Side-chain swaps in a nanobody against a Bacillota SDR family oxidoreductase

The starting design is a 125-residue nanobody that lays its third binding loop, CDR3, along a strand and the neighbouring helices of an SDR family NAD(P)-dependent oxidoreductase from Bacillota. All structures and outcomes described here are computed predictions, and none has been measured.

Target sequence, which may be only part of the protein: MKNILITGAANGIGYYLARQLLSEGYNVTVLDLKTDNLSSLCEEYDSLFSLTCDVRDLKQMEICVSKSVKKYGSIDCAVHNA

Starting nanobody: EVQLLESGGGLVQPGGSLRLSCAASGRTSSIDSVGWFRQAPGKGREFVATIKWRDGSTYYGDSVKGRFTISRDNSKNTAYLQMNSLRAEDTAVYYCAAMLVWSTNVGDPDAYDYWGQGTQVTVSS

Numbering is sequential along each chain and follows no antibody scheme. Binder Trp102, Ser103 and Asn105 hydrogen-bond to the backbone of the target strand from Leu48 to Thr52, while Thr104 rests against target Thr35. On the helical side, binder Leu100 and Val101 cover a patch around target Ile63, and binder Asp108, Asp110 and Asp113 form salt bridges with target lysines. Each variant is built on the best design so far, the current lead, which is initially this one.

Predicted binding by the N105S variant trails that of the current lead. Binder Asn105 hydrogen-bonds to the backbone of target Leu48 and Ser50 and lies against Phe49. Serine only grazes these residues, probably because it is too short to span the gap.

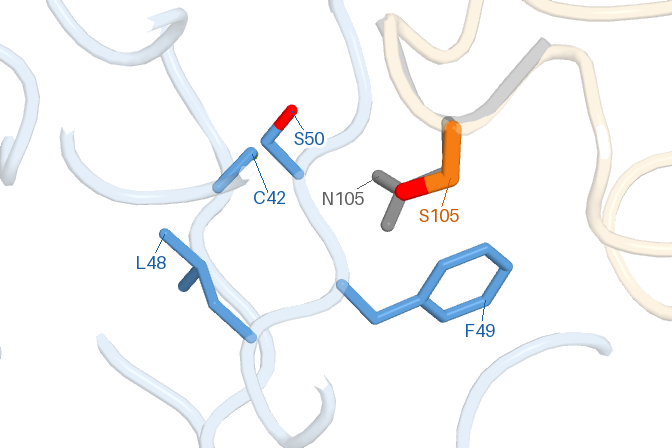
N105S near target Leu48, Phe49 and Ser50, with the old side chain in gray, the new one in orange and target residues in blue. Each close-up shows one of several predicted models, with close polar atoms joined by dashes; the text goes by what most predictions agree on, which may be fewer bonds.

D108N is predicted to make the nanobody a weaker binder than the current lead. The neutral amide gives up the salt bridge to target Lys71, and binder Asn105 and Ala111 lose contact with target Phe49. The charge may therefore help seat the surrounding loop.

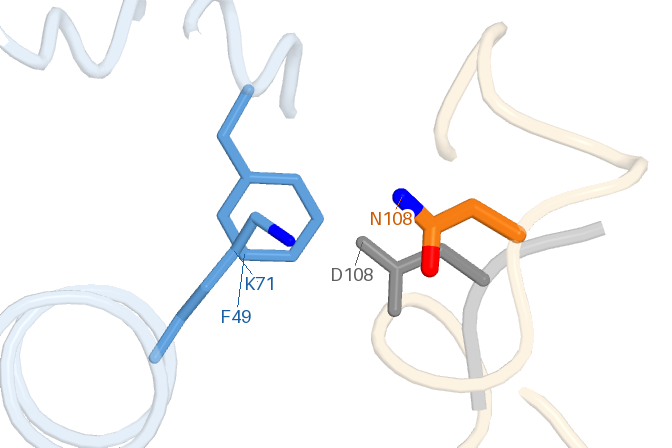
D108N with target Phe49 and Lys71.

A111D+D113E registers as a large predicted regression. In the current lead, binder Ala111 touches target Phe49 and bonds through its backbone to Lys67, which also pairs with binder Asp113. The variant cannot be placed reliably on the target, and the effects of the swaps cannot be separated.

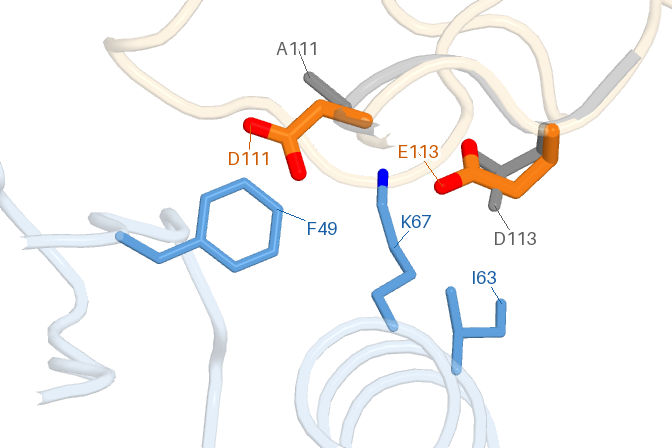
A111D+D113E laid onto the earlier design's pose, with target Phe49, Ile63 and Lys67.

Under D108E, interaction with the target is expected to be disfavoured. Glutamate keeps the salt bridge to target Lys71, but binder Asp110 loses its own, and binder Asp113 no longer nestles against target Lys67. Charge alone seems insufficient at position 108, where extra length may disturb the neighbours.

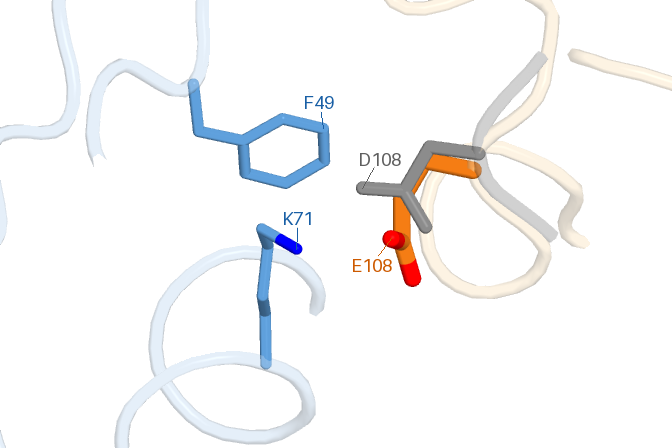
D108E with target Phe49 and Lys71.

Modelled binding by N105K+A111V falls far behind that of the current lead. Both swaps enlarge binder residues that adjoin target Phe49. Crowding is plausible, but no dependable pose emerges to show it.

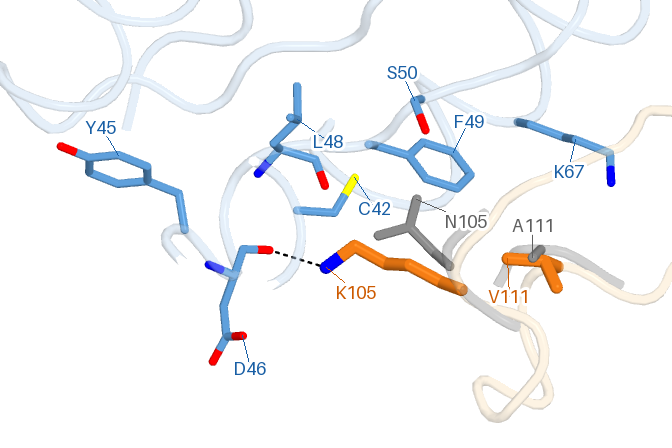
N105K+A111V with target Leu48, Phe49, Ser50 and Lys67.

N105D is predicted to render the binder far less potent, and it leaves the binding pose uncertain. Aspartate is about the size of asparagine, but its side chain cannot donate hydrogen bonds. A negative charge would probably sit poorly beside the backbone carbonyls of target Leu48 and Ser50.

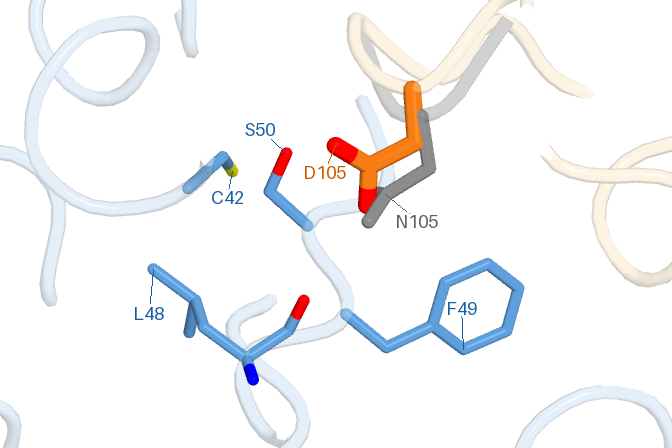
N105D with target Cys42, Leu48, Phe49 and Ser50.

T104Q is a predicted improvement on the current lead. Where threonine simply touches target Thr35, glutamine also hydrogen-bonds to the Thr35 backbone and to Asp36, reaches Ser39, and bonds through its own backbone to Ser50. The longer amide appears to suit this polar patch, outweighing the lost contact between binder Ala111 and target Phe49. T104Q is carried forward.

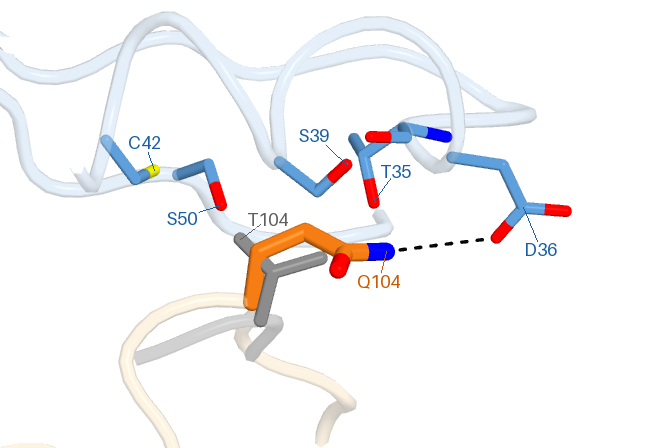
T104Q with target Thr35, Asp36, Ser39 and Ser50.

With N105R+D110Q, the computed interaction is strongly disfavoured. Arginine bonds to the backbone of target Cys42, Tyr45 and Leu48 but gives up Ser50, while glutamine trades the Lys71 salt bridge for a bond to the Lys70 backbone. Binder Gln104 gains a bond to target Ser39 but loses those to Asp36 and Ser50. The new contacts apparently do not repay the ones displaced.

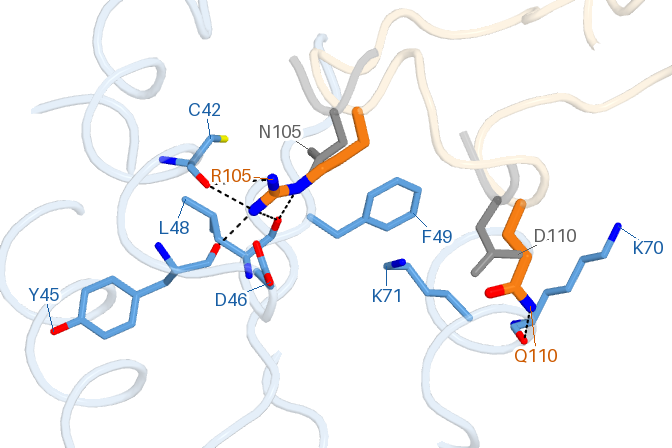
N105R+D110Q with target Cys42, Tyr45, Leu48, Lys70 and Lys71.

Predicted binding by R27L+S103E lies far below that of the current lead, and no trustworthy pose is found. Binder Arg27, in CDR1, has no stable target contact in the current lead, whereas Ser103 bonds to the backbone of target Ser50. The glutamate is thus the likelier cause, although it is not tested alone.

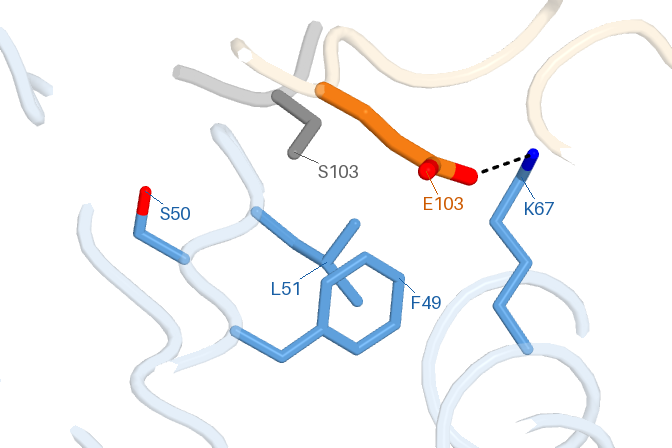
S103E with target Phe49, Ser50, Leu51 and Lys67.

N105D, now made alongside Gln104, is again expected to weaken binding greatly. The nanobody has no well-defined placement, which suggests that the bonds from Gln104 cannot substitute for those Asn105 makes to the target strand.

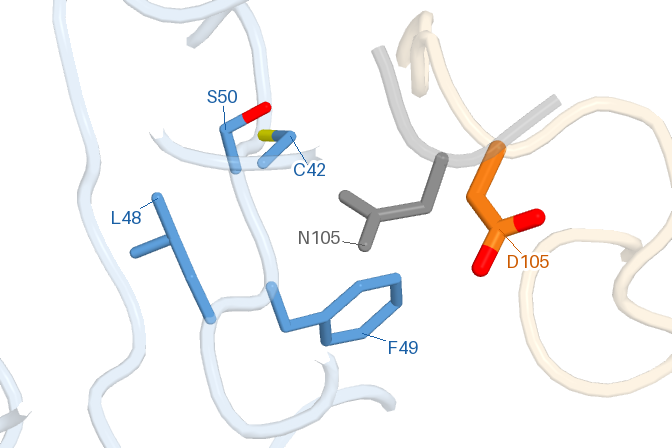
N105D beside target Cys42, Leu48, Phe49 and Ser50.

N105Y amounts to a large computed step back from the current lead, with no reliable pose. The aromatic ring is probably too bulky for the site beside target Phe49, and it cannot reproduce the amide's bonds to Leu48 and Ser50.

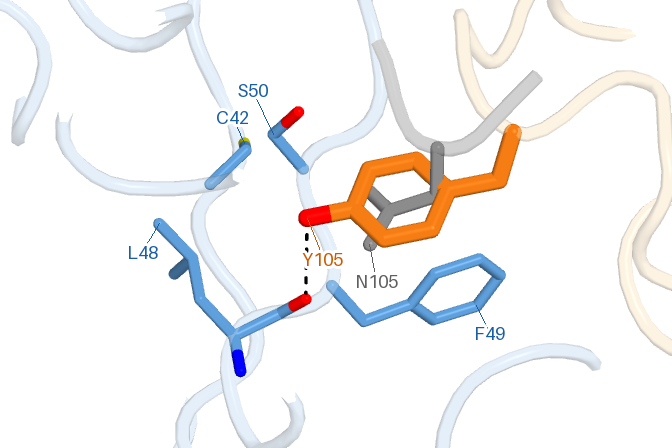
N105Y with target Cys42, Leu48, Phe49 and Ser50.

Under W102Y+N105S, binding is predicted to be heavily disfavoured. Tyrosine preserves the backbone pairing with target Thr52 but lacks tryptophan's close fit against it, and serine merely brushes Leu48. Binder Val101 also shifts its contact from target Lys67 to Leu51. N105S is unfavourable alone in the starting design, so the share due to tyrosine is uncertain.

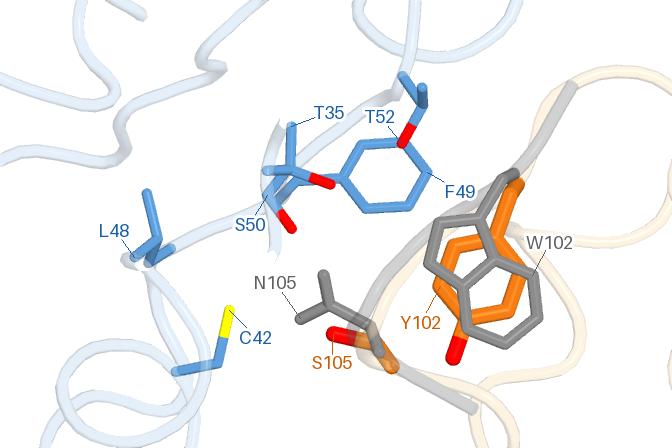
W102Y+N105S with target Leu48, Phe49, Ser50 and Thr52.

Modelled binding by Q104Y+D108E falls short of the current lead. Tyrosine still bonds to target Asp36, but the bonds to the Thr35 backbone and Ser50 disappear. As with D108E alone, binder Asp110 loses its salt bridge to target Lys71, so either swap may contribute.

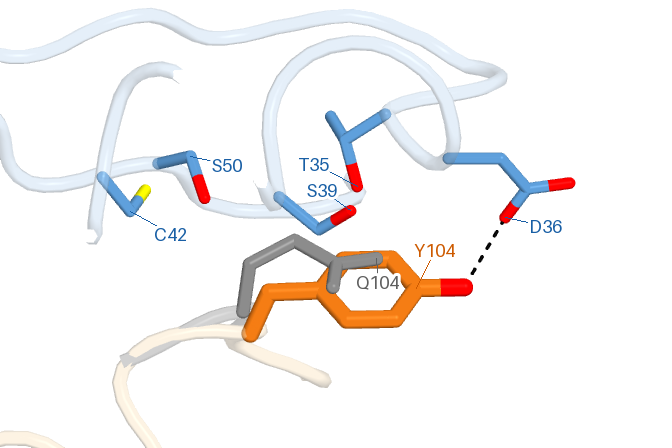
Q104Y with target Thr35, Asp36, Ser39 and Ser50.

D113S is expected to leave the binder less potent than the current lead. Aspartate lies against target Lys67 and forms a salt bridge with it, whereas serine offers only a hydrogen bond. This lysine appears to prefer a charged partner.

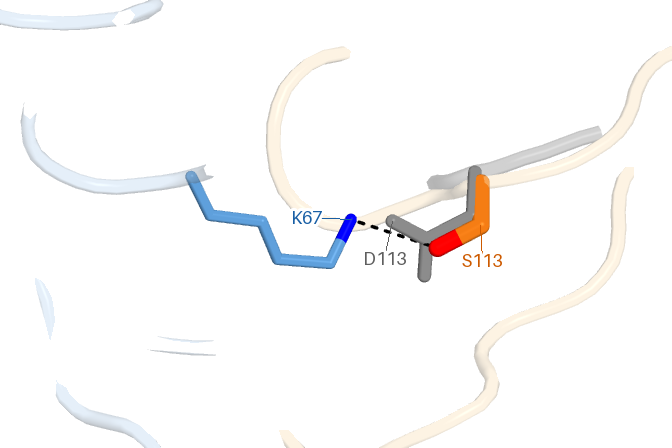
D113S with target Lys67.

W53L+D110Y marks a predicted advance on the current lead. Tyrosine gives up the salt bridge to target Lys71 and lies against both Lys70 and Lys71, whose long hydrocarbon stems can accommodate an aromatic ring. Binder Asp108 keeps its salt bridge and now fits closely against Lys71, and binder Val101 gains a backbone bond to target Lys67. Position 53, in CDR2, has no lasting target contact before or after, so tyrosine is the likelier contributor, though no variant isolates it. Both swaps are carried forward.

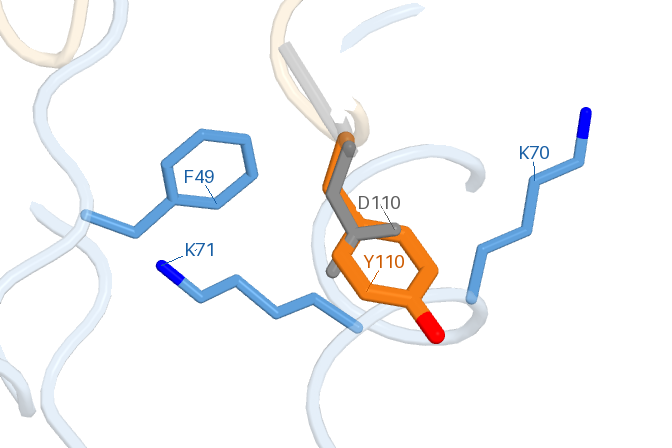
D110Y with target Phe49, Lys70 and Lys71.

With D108E+Y110D, the modelled interaction is strongly disfavoured. Both acids form salt bridges to target Lys71, and binder Lys52 gains one to target Asp36. However, the contact with target Lys70 and the bond from binder Val101 to Lys67 are lost. The result fits a useful role for Tyr110, but D108E is also unfavourable alone in the starting design.

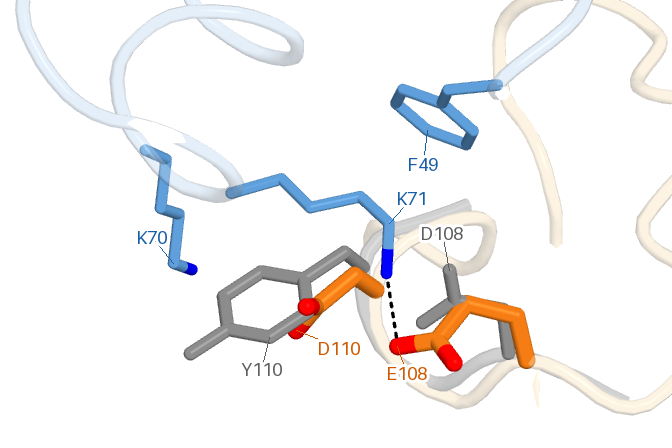
D108E+Y110D with target Phe49, Lys70 and Lys71.

Predicted binding by S103T trails that of the current lead by a wide margin. Threonine keeps the bond to the backbone of target Ser50, yet binder Leu100 parts from target Ile63 and binder Val101 loses its bond to Lys67. The added methyl group may nudge the loop out of position.

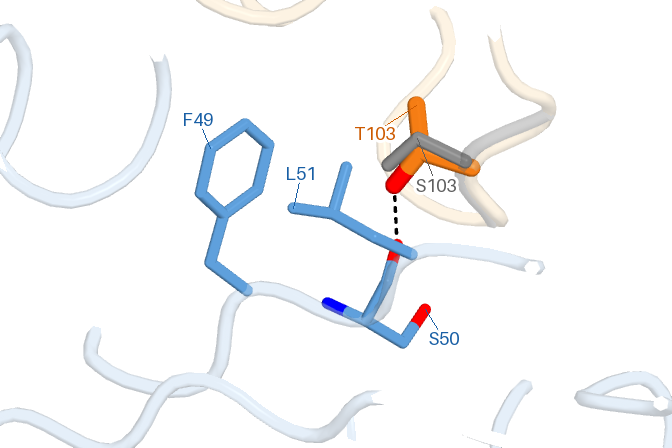
S103T with target Phe49, Ser50 and Leu51.

A111V is computed to make the nanobody a much weaker binder, with no settled pose. In the current lead, Ala111 bonds through its backbone to target Lys67. Valine could make the same bond in principle, so its branched side chain probably lacks room.

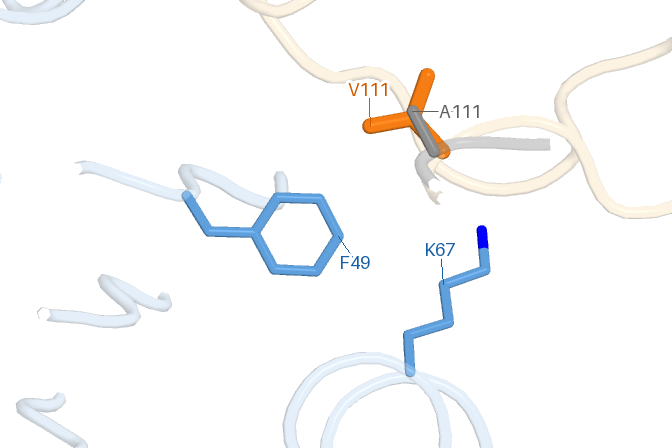
A111V with target Phe49 and Lys67.

The best design overall carries W53L+T104Q+D110Y. It is predicted to bind far better than the starting nanobody, and its interface is modelled with confidence.

Final sequence: EVQLLESGGGLVQPGGSLRLSCAASGRTSSIDSVGWFRQAPGKGREFVATIKLRDGSTYYGDSVKGRFTISRDNSKNTAYLQMNSLRAEDTAVYYCAAMLVWSQNVGDPYAYDYWGQGTQVTVSS

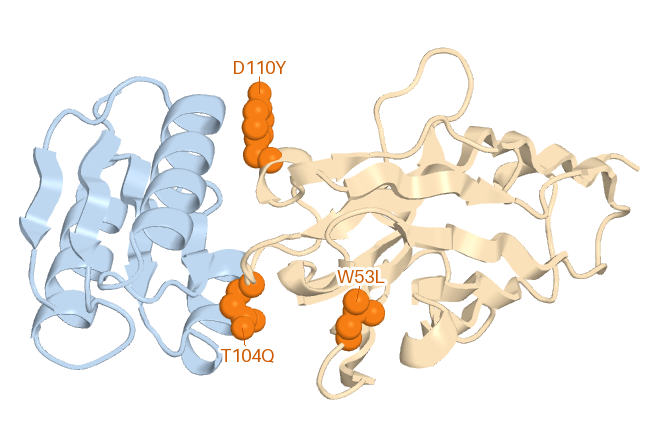
The whole final complex, with the target in pale blue, the binder in pale orange and the W53L, T104Q and D110Y side chains as orange spheres.

The predictions favour a binder whose CDR3 follows the backbone of the target strand while also engaging the helix beside it. Along the strand, they favour tryptophan at binder position 102, a small serine at 103 and a neutral asparagine at 105, where every replacement tried, alone or paired, fares worse. At 104, the longer amide of glutamine suits target Thr35 and Asp36.

Along the helix, the favoured design keeps hydrophobic Leu100 and Val101 over target Ile63, a small alanine at 111, and aspartates at 108 and 113 for target Lys71 and Lys67. Tyrosine at 110, introduced together with Leu53, appears to suit the stems of target Lys70 and Lys71. The predictions argue against adding bulk at 103 or 111, replacing the amide at 105, neutralising 108 or 113, and lengthening the acid at 108. They also give little reward to new hydrogen bonds or salt bridges that come at the cost of the loop's existing fit.